Researcher: What is the target, and where is the site?

Modeller: It is a DUF493 domain-containing protein from Flavobacteriales, possibly just one domain of it. The site spans strands, loops and helices, with hydrophobic side chains flanked by acidic ones.

Researcher: The target sequence is MEEFEGLKVQLEQTDFPQVYFFKFIVPNKNDNVARVSALYSSDTQVQMKPSSSGKFISMSAKQVMLSADEIISIYKKASAIEGIISL

The starting antibody Fv is VH: QVQLQQSGPELVRPGASVKMSCKASGYTSTGLFIHWVKQRPGQALEWIGMIFIDSGVLTLNQKFRGKATLNVDKSSNTAYMQLSSLTSEDSAVYYCARLRRTTAYWGQGTTLTVSS VL: DIQMTQSPASLSASVGETVTITCRASENIKYALTWYQQKQGKSPQLLVYNAKKLKEGVPSRFSGSGSGTQFSLKINSLQPEDFGGYFCQHSYSSPITFGGGTKLEVK

Predicted starting complex, target first:
């Protein structure tokens, strides 16, 4: 069973629109910050915090989401980033 | 029961800015999303964007970047929209609305006329 | 962006007739389709949500059908109060978009 099917079922039981909190951890490479930032609309404020070692970056954002599928789409696009951790 | 009361009609000159309001009543401020929609006479509605009253987190339709600015005052349960650099293309009725999956509540509309 | 194509743009019918209005989405929106009625000079009123669910208080002569990319609103046995504007809306993803509308006029 795909990882996102359980999350989708849970999200479909919630009201929309909703403010959804995304948190991703990526390896600290030049293009990963841009790739994660591109998942969001340009209105979304993205907060970044490097790990103490500097090897990873925690990226957090809140975005108004209209449907469970819209949220899942962001997770699916994020999963294409090598080494990403979705929280 | 949710009610949305919009500010009155506006007559403005090209190049000016205008700010219109949408006051929500009959509901608590938490969990309230306000959508803004443009309707030109005889044309389809266009979604401008949405904003969460409680925090001001918003999503704007790309077509309205640089044109529309959305804000909120959560203490008064009021959403605001400012339109800048007005042209005749901005003449329309503007609605605020609470659009949920199973319900929709619309304000009465604010008519904006941009006239030289 | 998901485009909503609504047809027909105008429709003439008599009281007692049955009419159907359609909306096509450019992408699969599953059931995220809402139908509105809008009388001239008035705010939109929700008729059908989730493509097929009739809002409480809306007469049963209205019905919605479809999913994915093809949707219809059917009005059986038209009444005088049914004449006016109708349009669809999707809420699947940002931006929300609307059908171009149908003006239902008495013949």
């Amino acid at each position: 069973m795909e990882e996102f099917e359980g999350l989708k079922v849970q999200l479909e039981q919630t009201d929309f629109p909703q403010v959804y909190f995304f948190k991703f951890i990526v390896p600290n490479k030049n293009d990963n910050v841009a790739r994660v930032s591109a998942l969001y609309s340009s209105d979304t404020q993205v907060q970044m915090k490097p790990s103490s070692s500097g090897k990873f970056i925690s990226m957090s954002a809140k975005q108004v989401m209209l449907s469970a599928d819209e949220i899942i789409s962001i997770y699916k696009k994020a999963s294409a980033i090598e080494g990403i951790i979705s929280l | 029961q949710v009610q949305l009361q919009q500010s009155g009609p506006e007559l403005v000159r090209p190049g000016a800015s205008v700010k219109m309001s949408c006051k929500a009543s009959g509901y608590t401020s938490t969990g309230l999303f306000i959508h803004w929609v443009k309707q030109r006479p005889g044309q389809a509605l266009e979604w401008i964007g949405m904003i969460f009253i409680d925090s001001g987190v918003l999503t704007l339709n790309q077509k309205f970047r640089g044109k529309a600015t959305l804000n909120v005052d959560k203490s008064s349960n009021t959403a605001y929209m400012q339109l800048s650099s007005l042209t005749s293309e901005d003449s329309a009725v503007y609605y605020c609305a609470r659009l949920r999956r199973t319900t929709a509540y619309w304000g009465q509309g604010t008519t904006l006329t941009v006239s030289s | 962006d998901i485009q909503m194509t609504q047809s027909p743009a105008s429709l003439s019918a008599s009281v007692g007739e049955t009419v159907t209005i359609t909306c096509r989405a450019s992408e699969n929106i599953k059931y995220a389709l809402t139908w509105y009625q809008q009388k001239q000079g008035k705010s939109p009123q929700l008729l059908v949500y989730n493509a097929k669910k009739l809002k409480e208080g809306v007469p049963s002569r209205f019905s919605g059908s479809g999913s994915g990319t093809q949707f219809s609103l059917k009005i059986n046995s038209l009444q005088p109060e049914d004449f006016g504007g109708y349009f669809c809306q999707h809420s699947y993803s940002s931006p929300i978009t609307f059908g171009g509308g149908t003006k239902l006029e008495v013949k």

How should I read the results?

Modeller: Binding changes reflect how a prediction model judges each variant's interface, so structures and outcomes are computed, not measured. Numbering runs sequentially along each chain. Binder residues are marked heavy or light; all others are the target's.

Researcher: The first round is light Ser94Tyr, in CDR-L3. What does the serine do?

Modeller: Its backbone hydrogen-bonds to Glu70. The variant ranks far lower than the start and cannot be placed reliably on the target. The ring may be too bulky here.

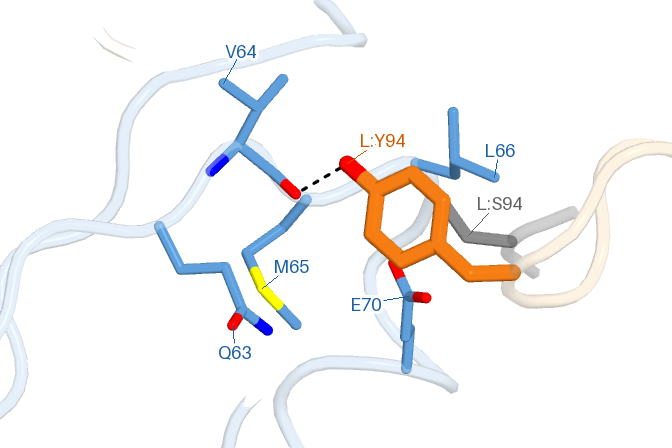
Light Ser94Tyr near Val64, Leu66 and Glu70, with the old side chain gray, the new one orange and target residues blue. Dashes in these pictures mark polar contacts in a single prediction; the text counts only contacts that most of the models share.

Researcher: What about heavy Arg101Met with light Ser91Asn and Ser94Asn?

Modeller: Besides the Glu70 bond, heavy Arg101 grazes Thr14 and Phe16, and light Ser91 grazes Leu66. The set is predicted to impair binding greatly. The methionine packs on Phe16 and the Glu70 bond survives, but heavy Val57 leaves Val64. No single replacement can be blamed.

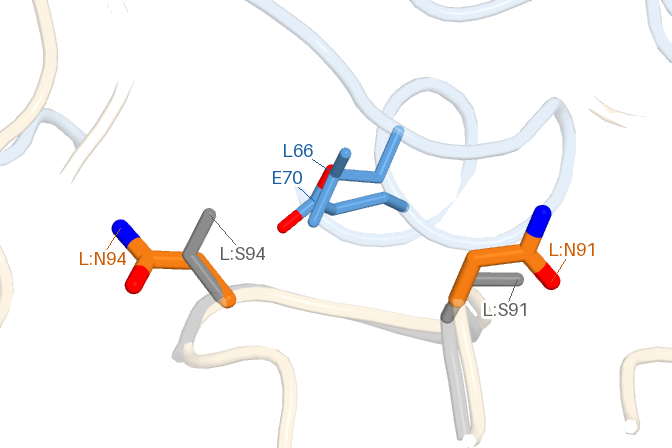
Light Ser94Asn and Ser91Asn with Leu66 and Glu70.

Researcher: And light Ser93Gln with Ser94Gly?

Modeller: Both serines contact Glu70. This pair ranks lower. Those contacts persist, but light Tyr92 loses a hydrogen bond to Asp69, perhaps because glycine loosens the loop.

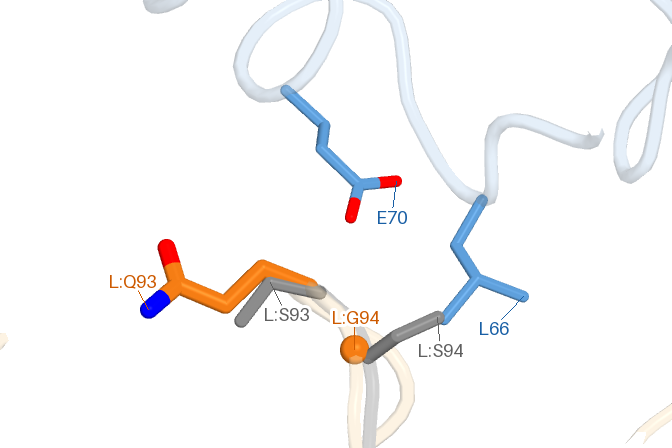
Light Ser93Gln and Ser94Gly with Leu66 and Glu70.

Researcher: How do heavy Phe33Trp, Thr59Ala and Arg100Phe fare?

Modeller: Heavy Phe33, in CDR-H1, covers Pro17, Gln18, Val19 and Val64. Heavy Thr59 brushes the target near Val64, and heavy Arg100 forms a salt bridge with Asp15. The trio ranks far lower. The new phenylalanine reaches Pro17 and Leu66, but the bridge and several CDR-H2 contacts disappear. Larger rings may crowd this patch.

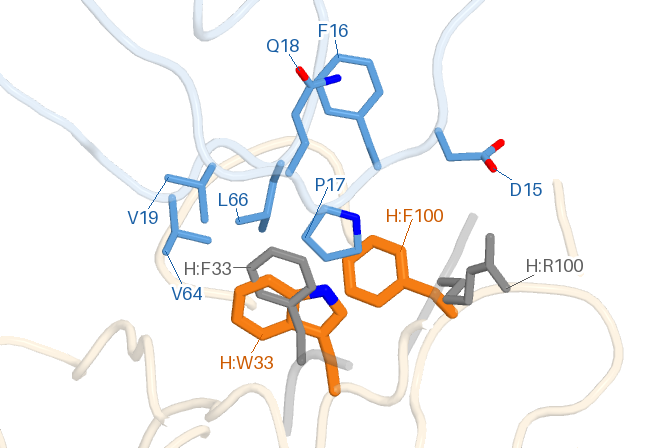
Heavy Phe33Trp and Arg100Phe with Asp15, Pro17, Val19, Val64 and Leu66.

Researcher: What happens with heavy Leu58Asn and light Ser91Thr?

Modeller: The leucine, in CDR-H2, rests against Asp43, and the serine skims Leu66. The pair is predicted to impair binding. Asparagine hardly reaches Asp43, though heavy Thr59 gains a hydrogen bond to the Val64 backbone. Either replacement could be responsible.

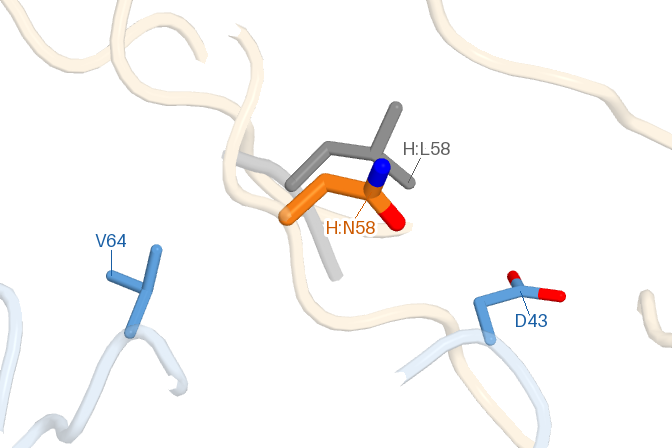
Heavy Leu58Asn with Asp43 and Val64.

Researcher: What does light Ala32Leu do, in CDR-L1?

Modeller: The alanine has no lasting target contact. The replacement is predicted to improve binding, making this the best design so far, which we now build on. Leucine only brushes Ser67, so direct contact explains little. It may fill space or steady nearby loops.

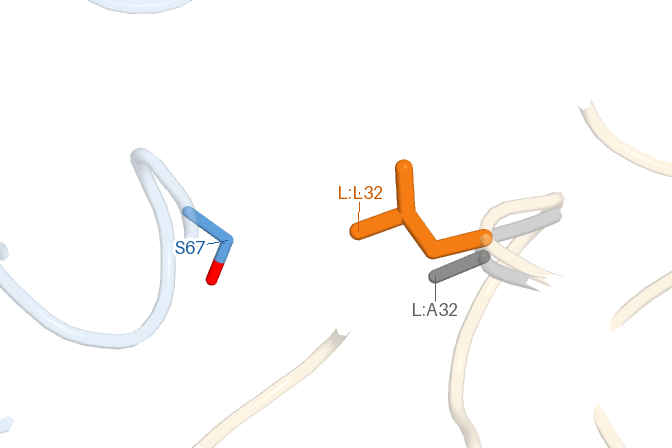
Light Ala32Leu with Ser67.

Researcher: Then heavy Leu58Met?

Modeller: The leucine packs against Asp43. The ranking is essentially unchanged, so leucine stays. Methionine makes the same contact, probably because it is similar in size and also nonpolar.

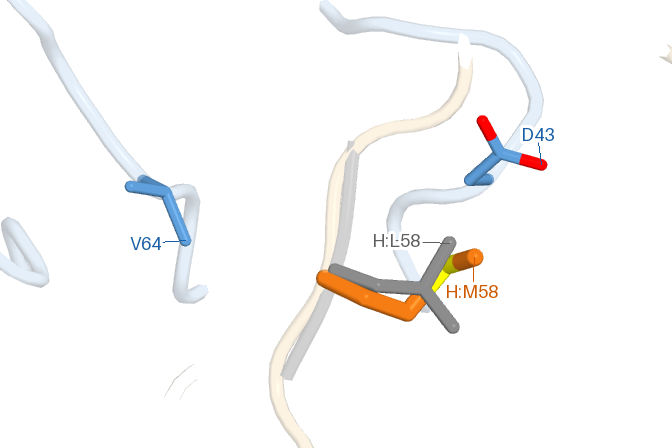
Heavy Leu58Met with Asp43 and Val64.

Researcher: And heavy Leu58Ile with light Ser91Asp and Ser93Asp?

Modeller: The leucine meets Asp43, light Ser91 grazes Leu66 and Ser67, and light Ser93 lies against Glu70. This variant ranks far below the best design so far. The contacts look alike, but the new aspartates sit near Glu70, where repulsion is plausible.

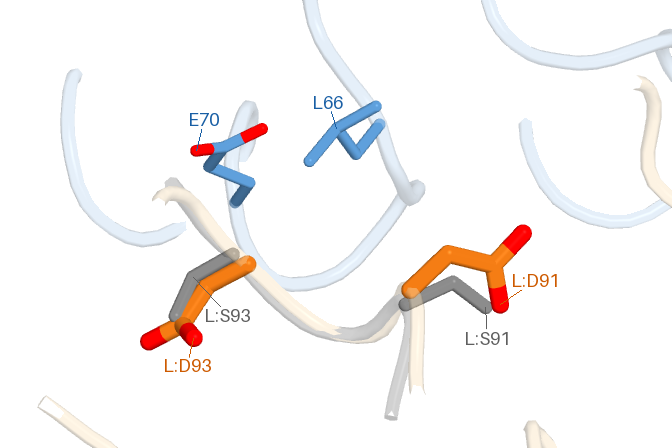
Light Ser93Asp and Ser91Asp with Leu66 and Glu70.

Researcher: What about heavy Leu58Ile alone?

Modeller: This changes only the side chain resting on Asp43. It is predicted to impair binding severely, so the previous loss need not come from the aspartates. Isoleucine scarcely touches Asp43 or Val64. Its branch next to the backbone may fit poorly.

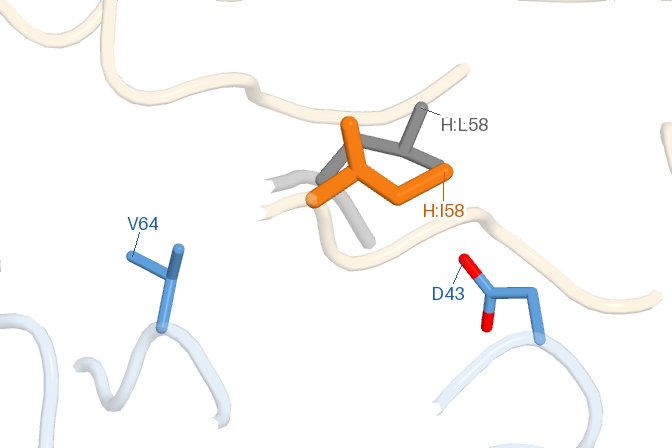
Heavy Leu58Ile with Asp43 and Val64.

Researcher: How about heavy Phe33Arg with Arg100Asp?

Modeller: These positions supply the packing around Pro17 and the Asp15 bridge. The pair ranks about level and is not kept. The new arginine takes over the bridge and hydrogen-bonds to the Phe16 backbone, while the aspartate only skims Phe16. Asp15 can apparently be served from either loop.

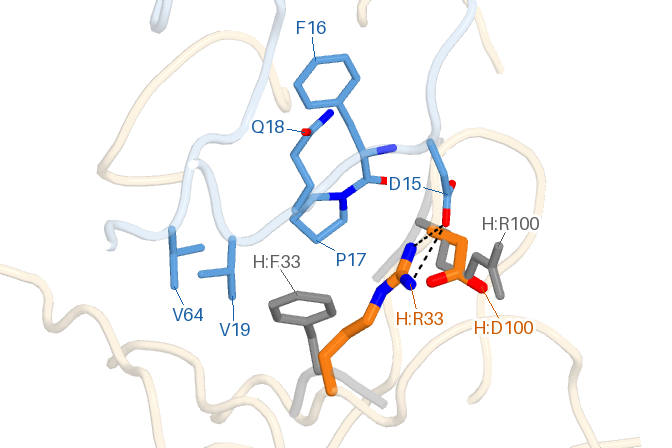
Heavy Phe33Arg and Arg100Asp with Asp15, Phe16, Pro17 and Val19.

Researcher: And heavy Leu58Gln?

Modeller: Again the leucine starts against Asp43. Predicted binding holds steady, and leucine remains. Glutamine makes only faint contact, like isoleucine, so shape probably matters more here than touching Asp43.

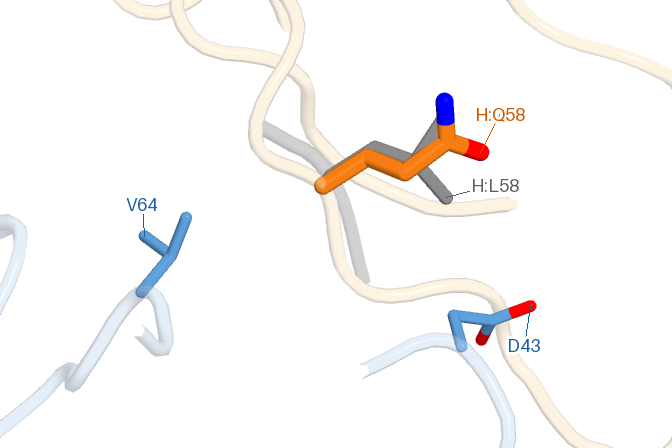
Heavy Leu58Gln with Asp43 and Val64.

Researcher: What comes of light Ser94Gln with Ile96Phe?

Modeller: The serine bonds to Glu70, and the isoleucine packs on Leu66. The design ranks much lower. Phenylalanine still meets Leu66, but the Glu70 bond goes and heavy Met50 loses Leu66. Added bulk may shift both chains.

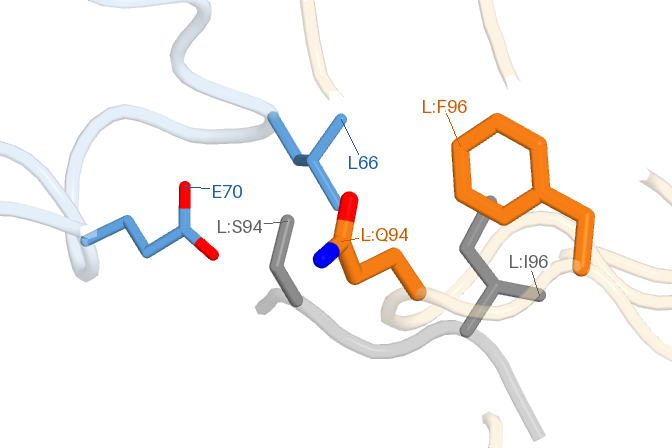
Light Ser94Gln and Ile96Phe with Leu66 and Glu70.

Researcher: Next, heavy Leu58Ser with Arg101Tyr?

Modeller: The leucine contacts Asp43, and the arginine, in CDR-H3, now lies against Phe16. Together the replacements are predicted to impair binding greatly. Serine hydrogen-bonds to Asp43 and tyrosine to the Leu66 backbone, but heavy Arg65 loses its salt bridge with Asp43, which may outweigh both.

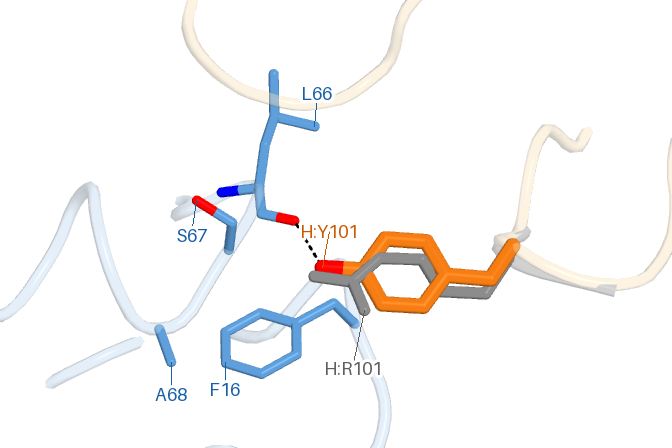
Heavy Arg101Tyr with Phe16, Leu66 and Ser67.

Researcher: And light Ser91Ile with Ile96Arg?

Modeller: The serine grazes Leu66 and Ser67, while the isoleucine sits on Leu66. The pair ranks far lower. Arginine still contacts Leu66, but that puts a charge against a nonpolar side chain, a likely cost.

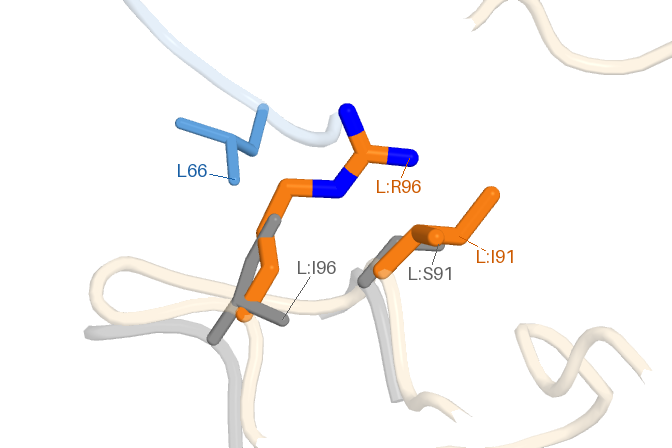
Light Ile96Arg and Ser91Ile with Leu66.

Researcher: What about heavy Arg101His with light Lys30Arg and Tyr92His?

Modeller: Heavy Arg101 rests on Phe16. Light Lys30 bridges to Asp69, close to the like-charged Lys8, and light Tyr92 hydrogen-bonds to Ser67 and Asp69. The combination ranks higher, and all three carry forward. Heavy His101 packs on Phe16 and Ser67 and bonds to the Leu66 backbone. Light Arg30 bridges both Glu12 and Asp69, while light His92 keeps the Ser67 bond and packs on Asp69 without bonding to it. The extra bridge and packing may help, but the credit cannot be divided.

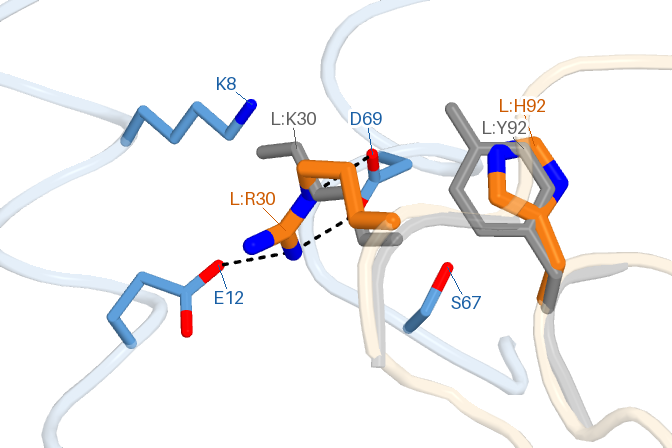
Light Tyr92His and Lys30Arg with Lys8, Glu12, Ser67 and Asp69.

Researcher: Then light Arg30Asn with Leu32His?

Modeller: The arginine pairs with Glu12 and Asp69, and the leucine brushes Ser67 and Asp69. These replacements are predicted to impair binding. Histidine packs on Ser67, but asparagine offers only a hydrogen bond to Asp69. Losing the salt bridges probably costs more than escaping Lys8 saves.

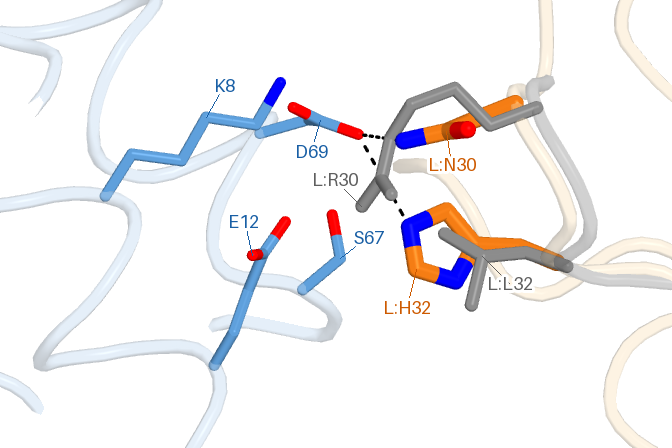
Light Arg30Asn and Leu32His with Lys8, Glu12, Ser67 and Asp69.

Researcher: And heavy Phe33Ile with Val57Ile?

Modeller: The phenylalanine covers Pro17, Gln18, Val19 and Val64, and the valine touches Val64. The pair is predicted to improve binding and is kept. Heavy Ile33 retains all but Val19, while heavy Ile57 packs on Lys62 instead. The patch may fit these aliphatic shapes better, though neither replacement is tested alone.

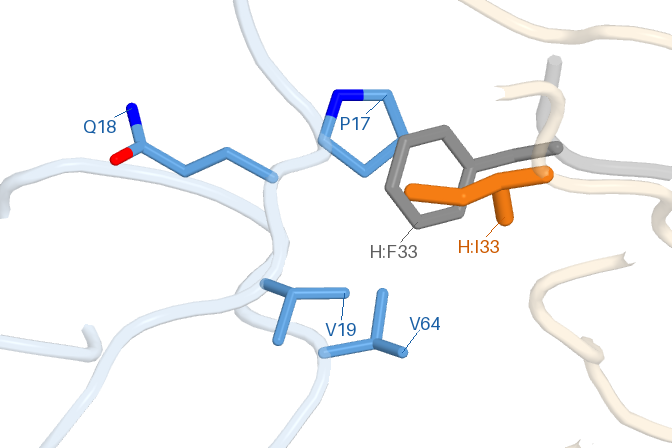
Heavy Phe33Ile with Pro17, Gln18, Val19 and Val64.

Researcher: Which design is best overall?

Modeller: That one, which ranks far above the start and has a confidently predicted interface. It carries heavy Phe33Ile, Val57Ile and Arg101His, and light Lys30Arg, Ala32Leu and Tyr92His.

Its sequence is VH: QVQLQQSGPELVRPGASVKMSCKASGYTSTGLIIHWVKQRPGQALEWIGMIFIDSGILTLNQKFRGKATLNVDKSSNTAYMQLSSLTSEDSAVYYCARLRHTTAYWGQGTTLTVSS VL: DIQMTQSPASLSASVGETVTITCRASENIRYLLTWYQQKQGKSPQLLVYNAKKLKEGVPSRFSGSGSGTQFSLKINSLQPEDFGGYFCQHSHSSPITFGGGTKLEVK

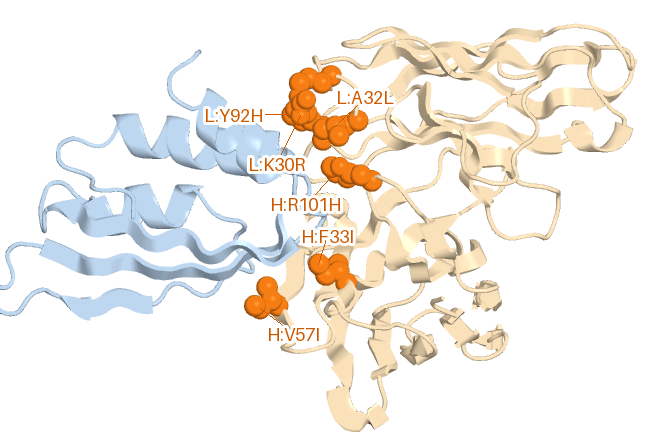
The final complex, with the target pale blue, the binder pale orange and side chains that differ from the start as orange spheres.

Researcher: So what does this target want from a binder?

Modeller: The predictions favor nonpolar side chains over Pro17, Val19, Val64 and Leu66, supplied by heavy Ile33, Met50 and Phe52 and light Ile96. Around that patch they favor positive partners for the acids: heavy Arg100 for Asp15, heavy Arg65 for Asp43, and light Arg30 for Glu12 and Asp69. Heavy His101 and light His92 fit along Leu66 and Ser67, with light Leu32 nearby. Heavy position 58 accepts leucine, methionine or glutamine, but not isoleucine.

They disfavor tyrosine at light position 94. Every variant altering light Ser91, Ser93, Ser94 or Ile96 ranks lower, though mostly in combinations, so the safer course is to keep those residues and avoid adding bulk or charge beside Leu66 and Glu70.